A loop phenylalanine, the second of a pair that follows three aspartates, marked the binding site on the putative beta-lactamase-inhibitor-like PepSY-like domain-containing protein from Flavobacteriales. The site also included a largely hydrophobic N-terminal helix, and the binder was an 87-residue helical miniprotein. Nothing was measured: all structures were predicted, and every binding outcome was inferred from them.

Target: MKKFFSVIMLSFALVSFAQDKPIKYNQVPKTGQQFINKHFGAKQVGSVLLDDDFFSKEYKVYLLNGTKVEFDGDGSWKEIDGNRNAIPTGFIPTKVSTYVEKSFPNTKIVKIERDRNEIEVKLTNGLEVKFDKSGNFKKIED

Starting binder: SEEEIRRLAREILREFRGFARELEEYLREAERRGEESEFVRKARKFLAFLRQAIREIERNPEAALVFTPQVMRKLRRSMRHVRRKRQ

Predicted starting complex, target first:
């Protein structure tokens, strides 16, 4: 009895732990909401998922046009993925956008992601371009 | 098969016991500093979860099956936060 109850409780907790959880847009940190409002508009928000672990939260905002915006727990963006659509450029570091415009003038940026060490963009021609955290070019991946 | 399950259980137990040791070390360091942060409270919860998971798998290797790749990804992500905090 206790043996089965304990395993069943663990199973339920782990299902909940593993799942991204639907939340309301107003539960996204204010910094993240300001970012969405400025670059996309609040009316474009479709759904919001919370992806958490024991220490941190990640917020996944899905826009009506299919764009996904991910924020860390303090509301700083980690990823903007337009899928096949070009993303707005107002938040892209100038060094990154300048390099892409100069080196690949017939492309658009469809995805950007960053962590504490580097920035990566994906272009309409399928190339992935990596930069350091300061926006200096590192490499191109096909 | 029974052997595949036992093998999985041994692998998960090894990983969880390692996680628990790292968390215990972090918590000892935090105690020496007198730190009582939200991060410390969460670390205690994570350690309690790991200890319970270890007991369940030791008692019944089939319990290892609930630690799907999705679950393990989040547990490993949690440990990365602990490692960053210790630096």
């Amino acid at each position: 009895m206790k043996k089965f109850f304990s395993v069943i409780m663990l199973s339920f907790a782990l299902v909940s732990f593993a799942q991204d959880k639907p939340i309301k847009y107003n539960q996204v940190p204010k910094t993240g909401q300001q970012f969405i409002n400025k670059h996309f508009g609040a009316k474009q928000v479709g759904s919001v998922l919370l992806d958490d672990d024991f220490f941190s939260k990640e917020y996944k905002v899905y826009l009506l046009n299919g764009t996904k915006v991910e924020f860390d727990g303090d509301g700083s963006w980690k990823e903007i993925d337009g899928n096949r659509n070009a993303i707005p450029t107002g938040f892209i570091p100038t060094k990154v956008s300048t390099y892409v415009e100069k080196s690949f003038p017939n492309t658009k940026i469809v995805k950007i992601e960053r962590d504490r060490n580097e920035i990566e963009v994906k272009l309409t021609n399928g190339l992935e371009v990596k930069f350091d955290k300061s926006g200096n070019f590192k490499k191109i991946e096909d | 098969s029974e052997e595949e399950i036992r093998r999985l259980a041994r692998e998960i137990l090894r990983e969880f016991r390692g996680f628990a040791r790292e968390l215990e070390e972090y918590l000892r360091e935090a105690e020496r500093r007198g730190e009582e942060s939200e991060f410390v409270r969460k670390a205690r919860k994570f350690l309690a979860f790991l200890r319970q998971a270890i007991r369940e798998i030791e008692r019944n290797p089939e319990a290892a099956l609930v630690f799907t790749p999705q679950v393990m990804r989040k547990l490993r992500r949690s440990m990365r936060h602990v490692r960053r905090k210790r630096q």

Binder helices 2 and 4 initially enclosed target F54 and F55, while binder K74 and R77 formed salt bridges with the nearby acidic residues. Every mutation below is in the binder, and each variant was built from and compared with the current lead, at first the starting design.

With K45->R + V71->Y + V82->L, predicted affinity fell. In helix 4, Y71 added target A18 to valine's contacts with L14 and F17, and L82 stayed against target F55. Binder K74 and R77 lost their hydrogen bonds to the target D52 backbone, which may have contributed.

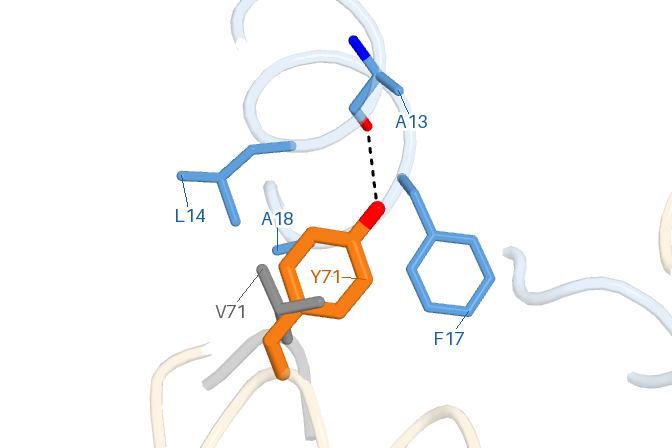
V71->Y, with the old side chain in gray, the new in orange and target A13, L14, F17 and A18 in blue. Dashes in these pictures mark polar contacts in a single prediction; some don't hold up in repeat predictions, and the text doesn't count them.

Predicted affinity dropped steeply for S1->D + F39->E + F46->M + K74->Q, and the binder could not be placed reliably. The variant removed two aromatic rings from beside target F55, along with the lysine charge that had paired with target D51. Either loss could have mattered.

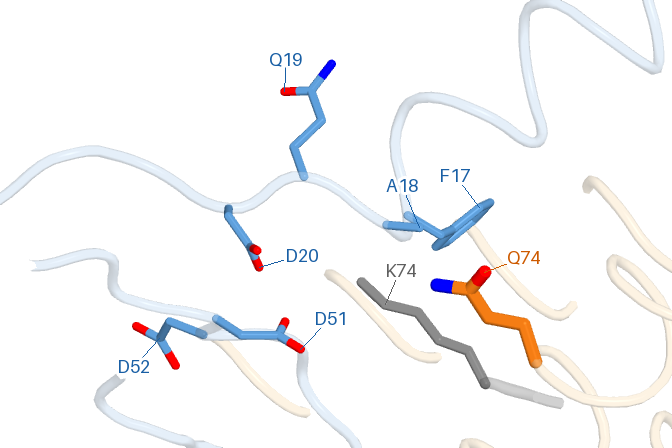
K74->Q near target F17, A18, D51 and D52.

Q70->M + V71->F + S78->G lowered predicted affinity sharply. M70 remained peripheral and F71 reached target A18. Binder S78 had nestled against target D53, F54 and F55 and hydrogen-bonded to the F54 backbone, whereas glycine only grazed F55 and may also have loosened helix 4.

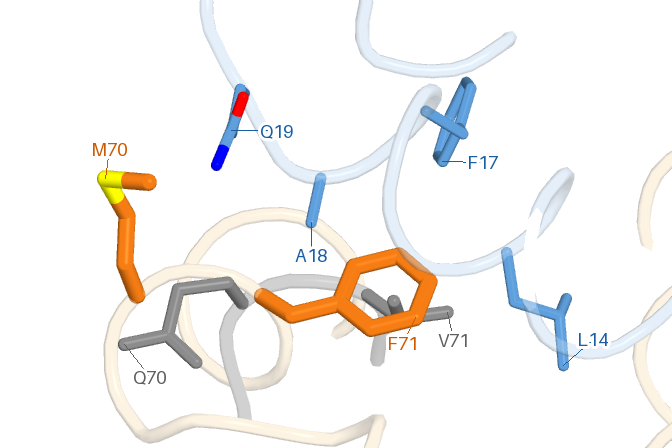
V71->F and Q70->M beside target L14, F17, A18 and Q19.

For K42->I + E56->D + R77->Q, predicted affinity declined. I42 added contact with target F54, but the shorter D56 lost the hydrogen bond to target S6. Neutral Q77 hydrogen-bonded to target D53 in place of arginine's salt bridges to D51, D53 and E58.

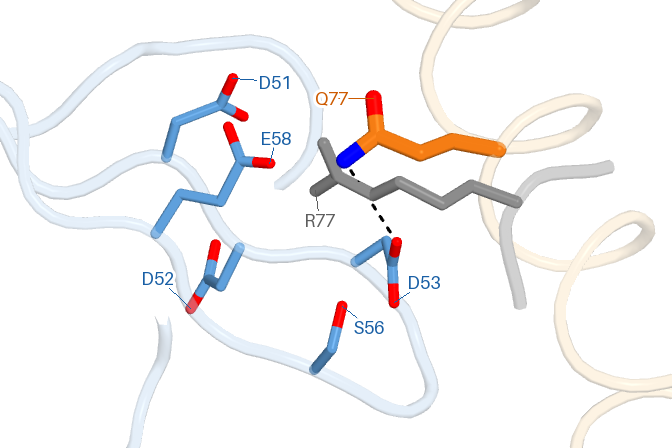
R77->Q facing target D51, D53 and E58.

K42->E + K74->L + R77->Y produced a large fall in predicted affinity and no dependable binding arrangement. Both helix 4 cations facing the target's aspartates were removed and a negative charge was added nearby, plausibly spoiling the electrostatic match.

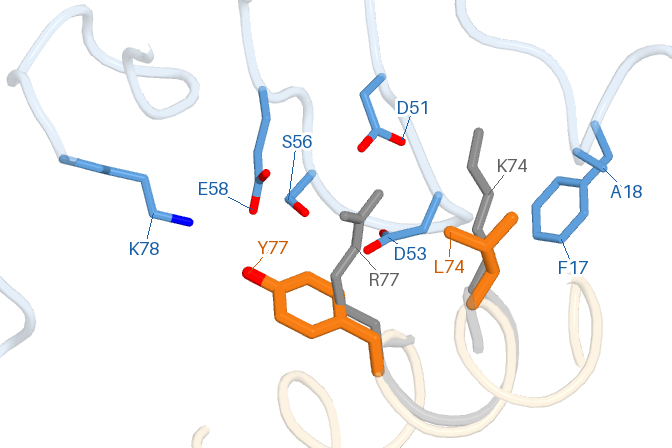
K74->L and R77->Y, overlaid on the earlier design's pose, near target F17, D51 and D53.

R59->Y + K74->W + H81->Y also cut predicted affinity heavily, leaving the binder's position uncertain. R59 had been marginal, but tryptophan could not reproduce the salt bridge from K74 to target D51. Tyrosine may also have suited target D53 and S56 less well than the hydrogen-bonding H81.

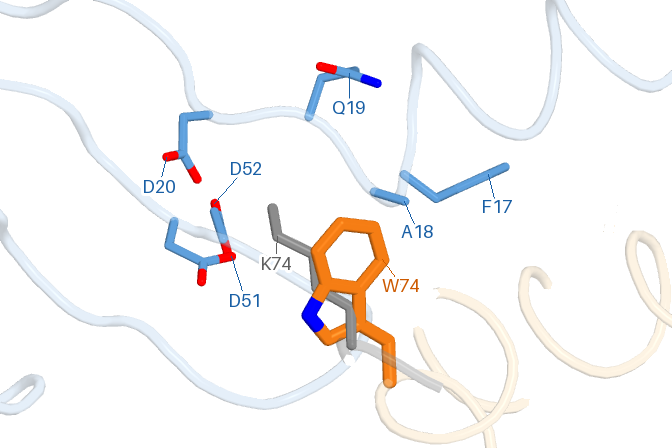
K74->W near target F17, A18, D51 and D52.

With F46->W + V66->L + F67->Q + S78->Q, predicted affinity fell steeply and no credible complex emerged. Larger side chains at 46 and 78 may have crowded target F54 and F55, while the mutations at 66 and 67 altered the hydrophobic surface that had met target L14.

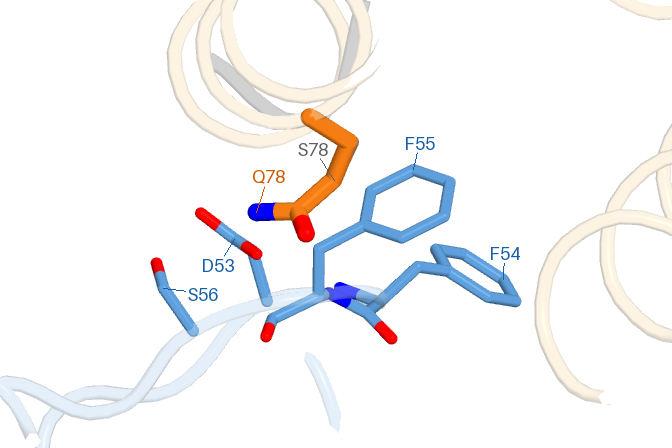
S78->Q, overlaid on the earlier design's pose, beside target D53 to S56.

K42->E + F67->A + V82->S raised predicted affinity, and this variant became the current lead. E42 lay against target F54 as well as F55, S82 kept contact with F55, and A67 largely withdrew from target L14. Binder K45 gained contact with target F54, and binder F49 with A13 and F17. Closer seating of helix 2 may explain the rise, though no mutation was tested alone.

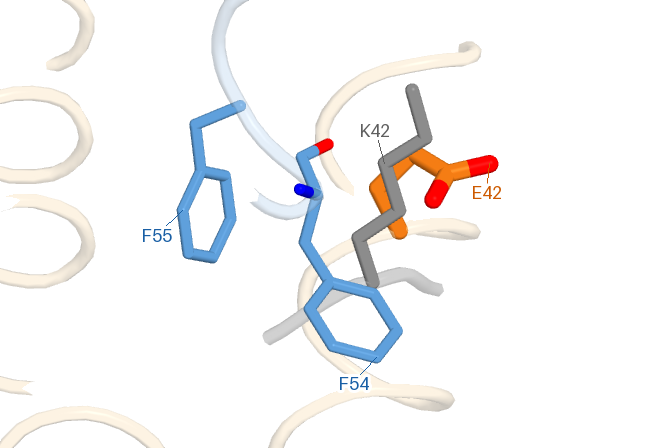
K42->E beside target F54 and F55.

Predicted affinity rose again with F39->L + F46->M + L75->I + S82->F, and all four mutations were carried forward. Each position kept its target partners: F55 for L39 and F82, both phenylalanines for M46, and F17 for I75. Flexible methionine and a new ring at 82 may have fitted the aromatic pair better. Further along helix 2, E56 added a backbone hydrogen bond to target S6, and I57 met target L10.

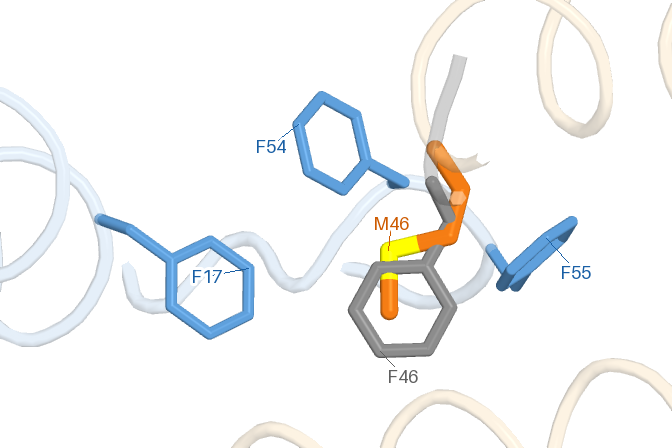
F46->M near target F17, F54 and F55.

E42->F + E56->T + V66->N sent predicted affinity far below the current lead's, with no trustworthy placement. Threonine was probably too short to reproduce the side-chain hydrogen bond from E56 to target S6. Asparagine put a polar amide where valine had rested on target L10, S11 and L14.

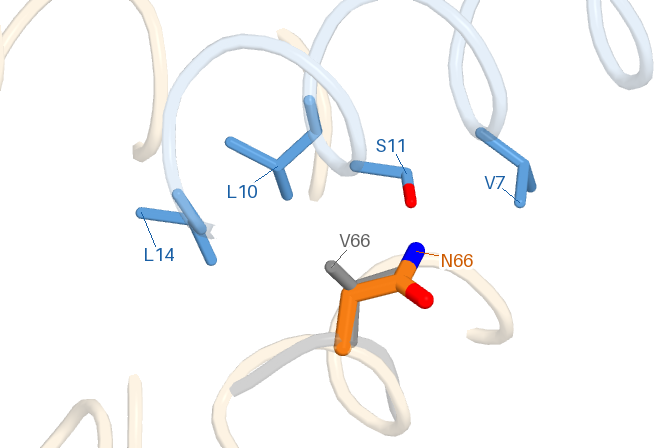
V66->N, overlaid on the earlier design's pose, near target V7, L10, S11 and L14.

For L23->Y + E42->A + M46->V + S78->Y, predicted affinity fell markedly and the complex was poorly defined. Shorter side chains at 42 and 46 offered less surface to target F54 and F55. Tyrosine was probably too bulky for the place serine had occupied against target D53.

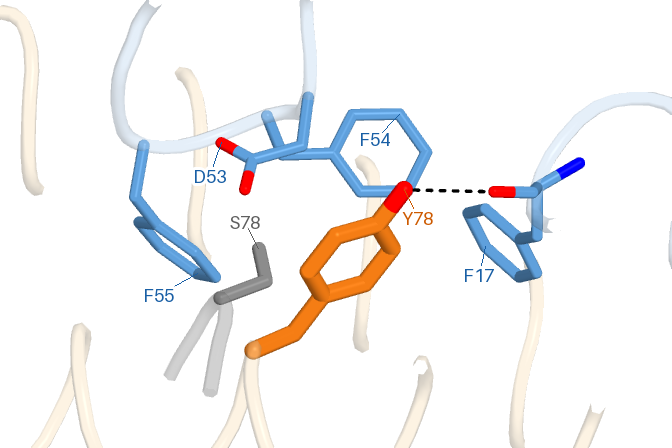
S78->Y near target D53, F54 and F55.

A large fall in predicted affinity followed E42->G + M46->F + F82->V. F46 and V82, both starting residues, kept their target partners, but G42 lost most contact with target F54 and F55 and may have destabilized helix 2. Binder I57 also left target L10, and binder N60 lost its hydrogen bond to target K3.

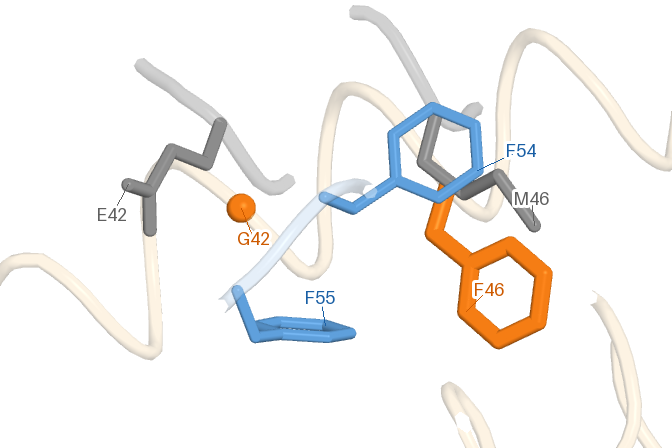
M46->F and E42->G beside target F54 and F55.

L23->A + N60->R + Q70->Y + S78->Y greatly reduced predicted affinity, and no binding mode was well supported. Positions 23 and 70 had only skirted the target. Arginine in the loop at 60 brought a positive charge toward target K3, and tyrosine at 78 again may have crowded target D53.

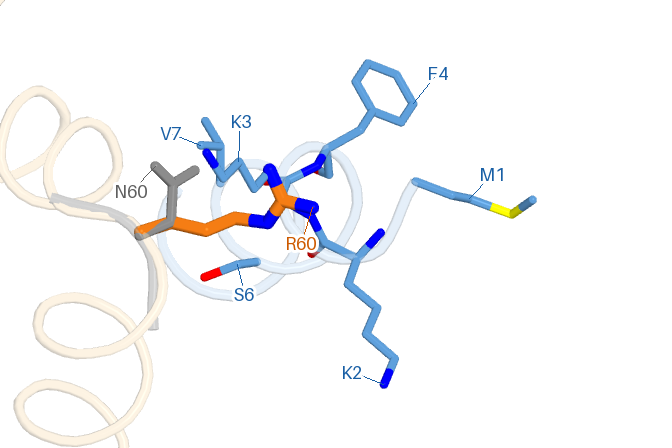
N60->R, overlaid on the earlier design's pose, near target K2, K3, S6 and V7.

I57->M + A63->S + R77->Q left predicted affinity about level, so the current lead stood. M57 still met target L10, S63 eased away from target V7, and Q77 gave up the salt bridges to target D51 and D53. Those bridges were apparently dispensable here, perhaps offset by new contacts from binder F16 to target L14 and binder M46 to target F17.

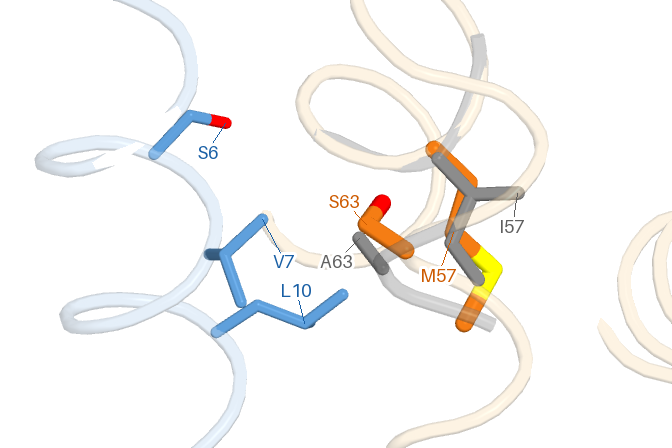
A63->S and I57->M beside target S6, V7 and L10.

Predicted affinity held steady with L39->I + K45->R + N60->Y + K85->R, and the variant was not adopted. The conservative mutations kept their partners, target F54 or F55. Y60 exchanged a hydrogen bond to the target K3 backbone for broader contact with K2, K3 and S6, while binder E62 gained a salt bridge to K3.

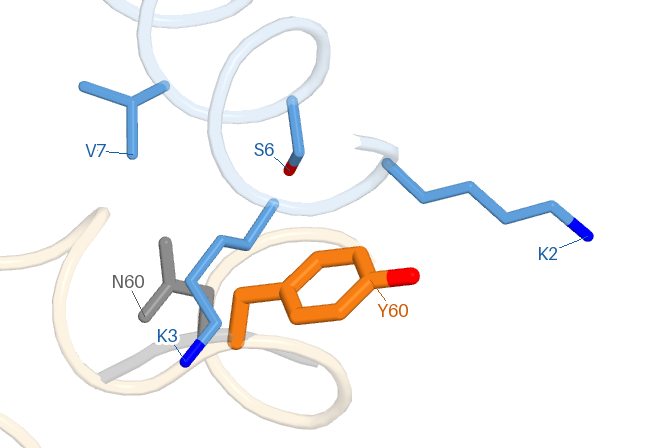
N60->Y beside target K2, K3, S6 and V7.

With F49->S + N60->D + A67->E + K74->R, predicted affinity dropped sharply. S49 lost the ring's contact with target F17, D60 lost the hydrogen bond to target K3, and E67 stayed marginal. R74 retained the salt bridge to target D51 and added one to D20, but released the D52 backbone. The extra charge pairing apparently did not compensate for the losses.

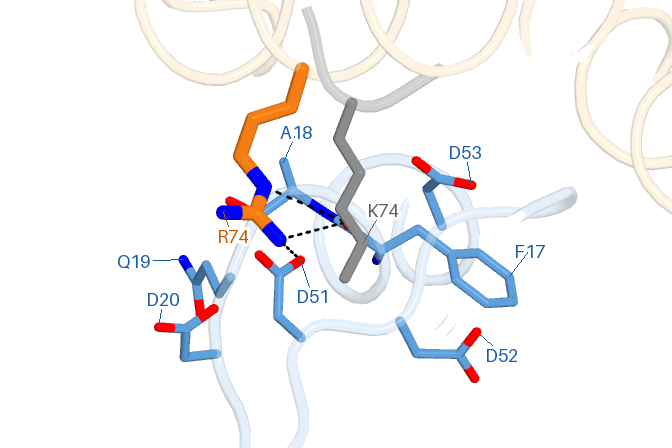
K74->R near target A18, Q19, D20, D51 and D52.

E56->Y + I75->F + H81->Y + F82->L brought a steep decline in predicted affinity. The new rings widened hydrophobic contact, with F75 reaching target L14 and F54. However, Y56 lost the hydrogen bonds to target S6, Y81 lost that to target D53, and L82 scarcely reached target F55. Added bulk seemed a poor substitute for these interactions.

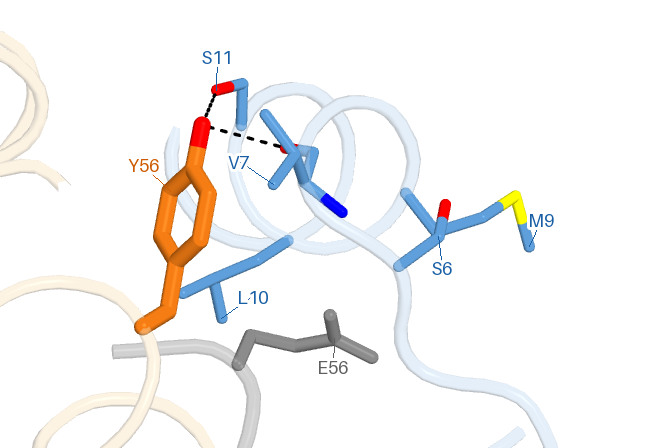
E56->Y beside target S6, V7 and L10.

Predicted affinity fell for E42->N + E56->Q + I75->L + H81->F. N42 gained a hydrogen bond to the target F54 backbone, and L75 stayed on target F17. Q56 kept its side-chain hydrogen bond to target S6 but lost the backbone one, and F81 could not replace histidine's hydrogen bond to target D53.

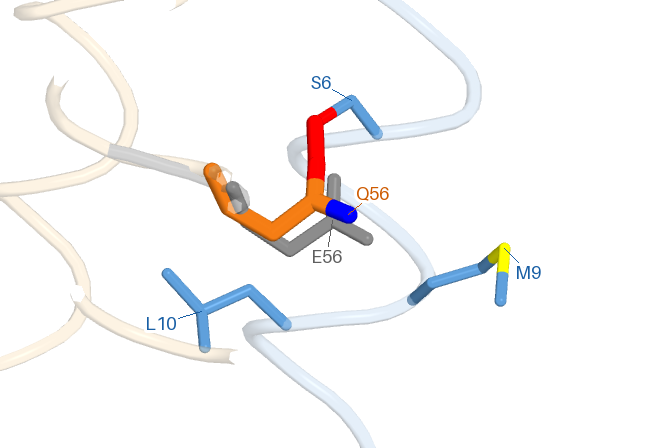
E56->Q beside target S6, M9 and L10.

The best design overall carried F39->L + K42->E + F46->M + F67->A + L75->I + V82->F relative to the start. Its predicted affinity was higher, and its interface was modelled with confidence.

Final binder: SEEEIRRLAREILREFRGFARELEEYLREAERRGEESELVREARKMLAFLRQAIREIERNPEAALVATPQVMRKIRRSMRHFRRKRQ

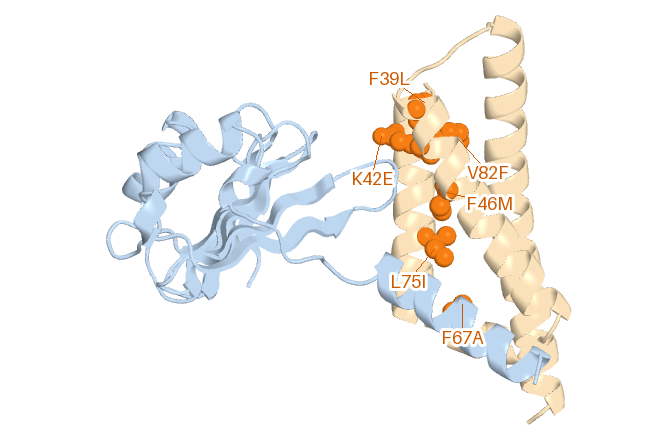
The final complex, with the target in pale blue, the binder in pale orange and side chains that differ from the start as orange spheres.

Although mutations were always tested in groups, the predictions favored a close enclosure of target F54 and F55, formed by hydrophobic binder L39, M46, F49 and F82 and the long side chains of E42 and K45. Along the target helix, they favored compact nonpolar residues at binder 66, 71 and 75, a ring at 49 reaching target F17, and glutamate at 56 hydrogen-bonding to target S6. At the target's aspartates, the preferred binder residues were lysine at 74, small polar serine at 78 and hydrogen-bonding histidine at 81, whereas R77 was replaceable in one setting. The predictions disfavored variants that replaced K74 or E56, put glycine at 42 or 78, enlarged 78, or placed phenylalanine or tyrosine at 71 or 81.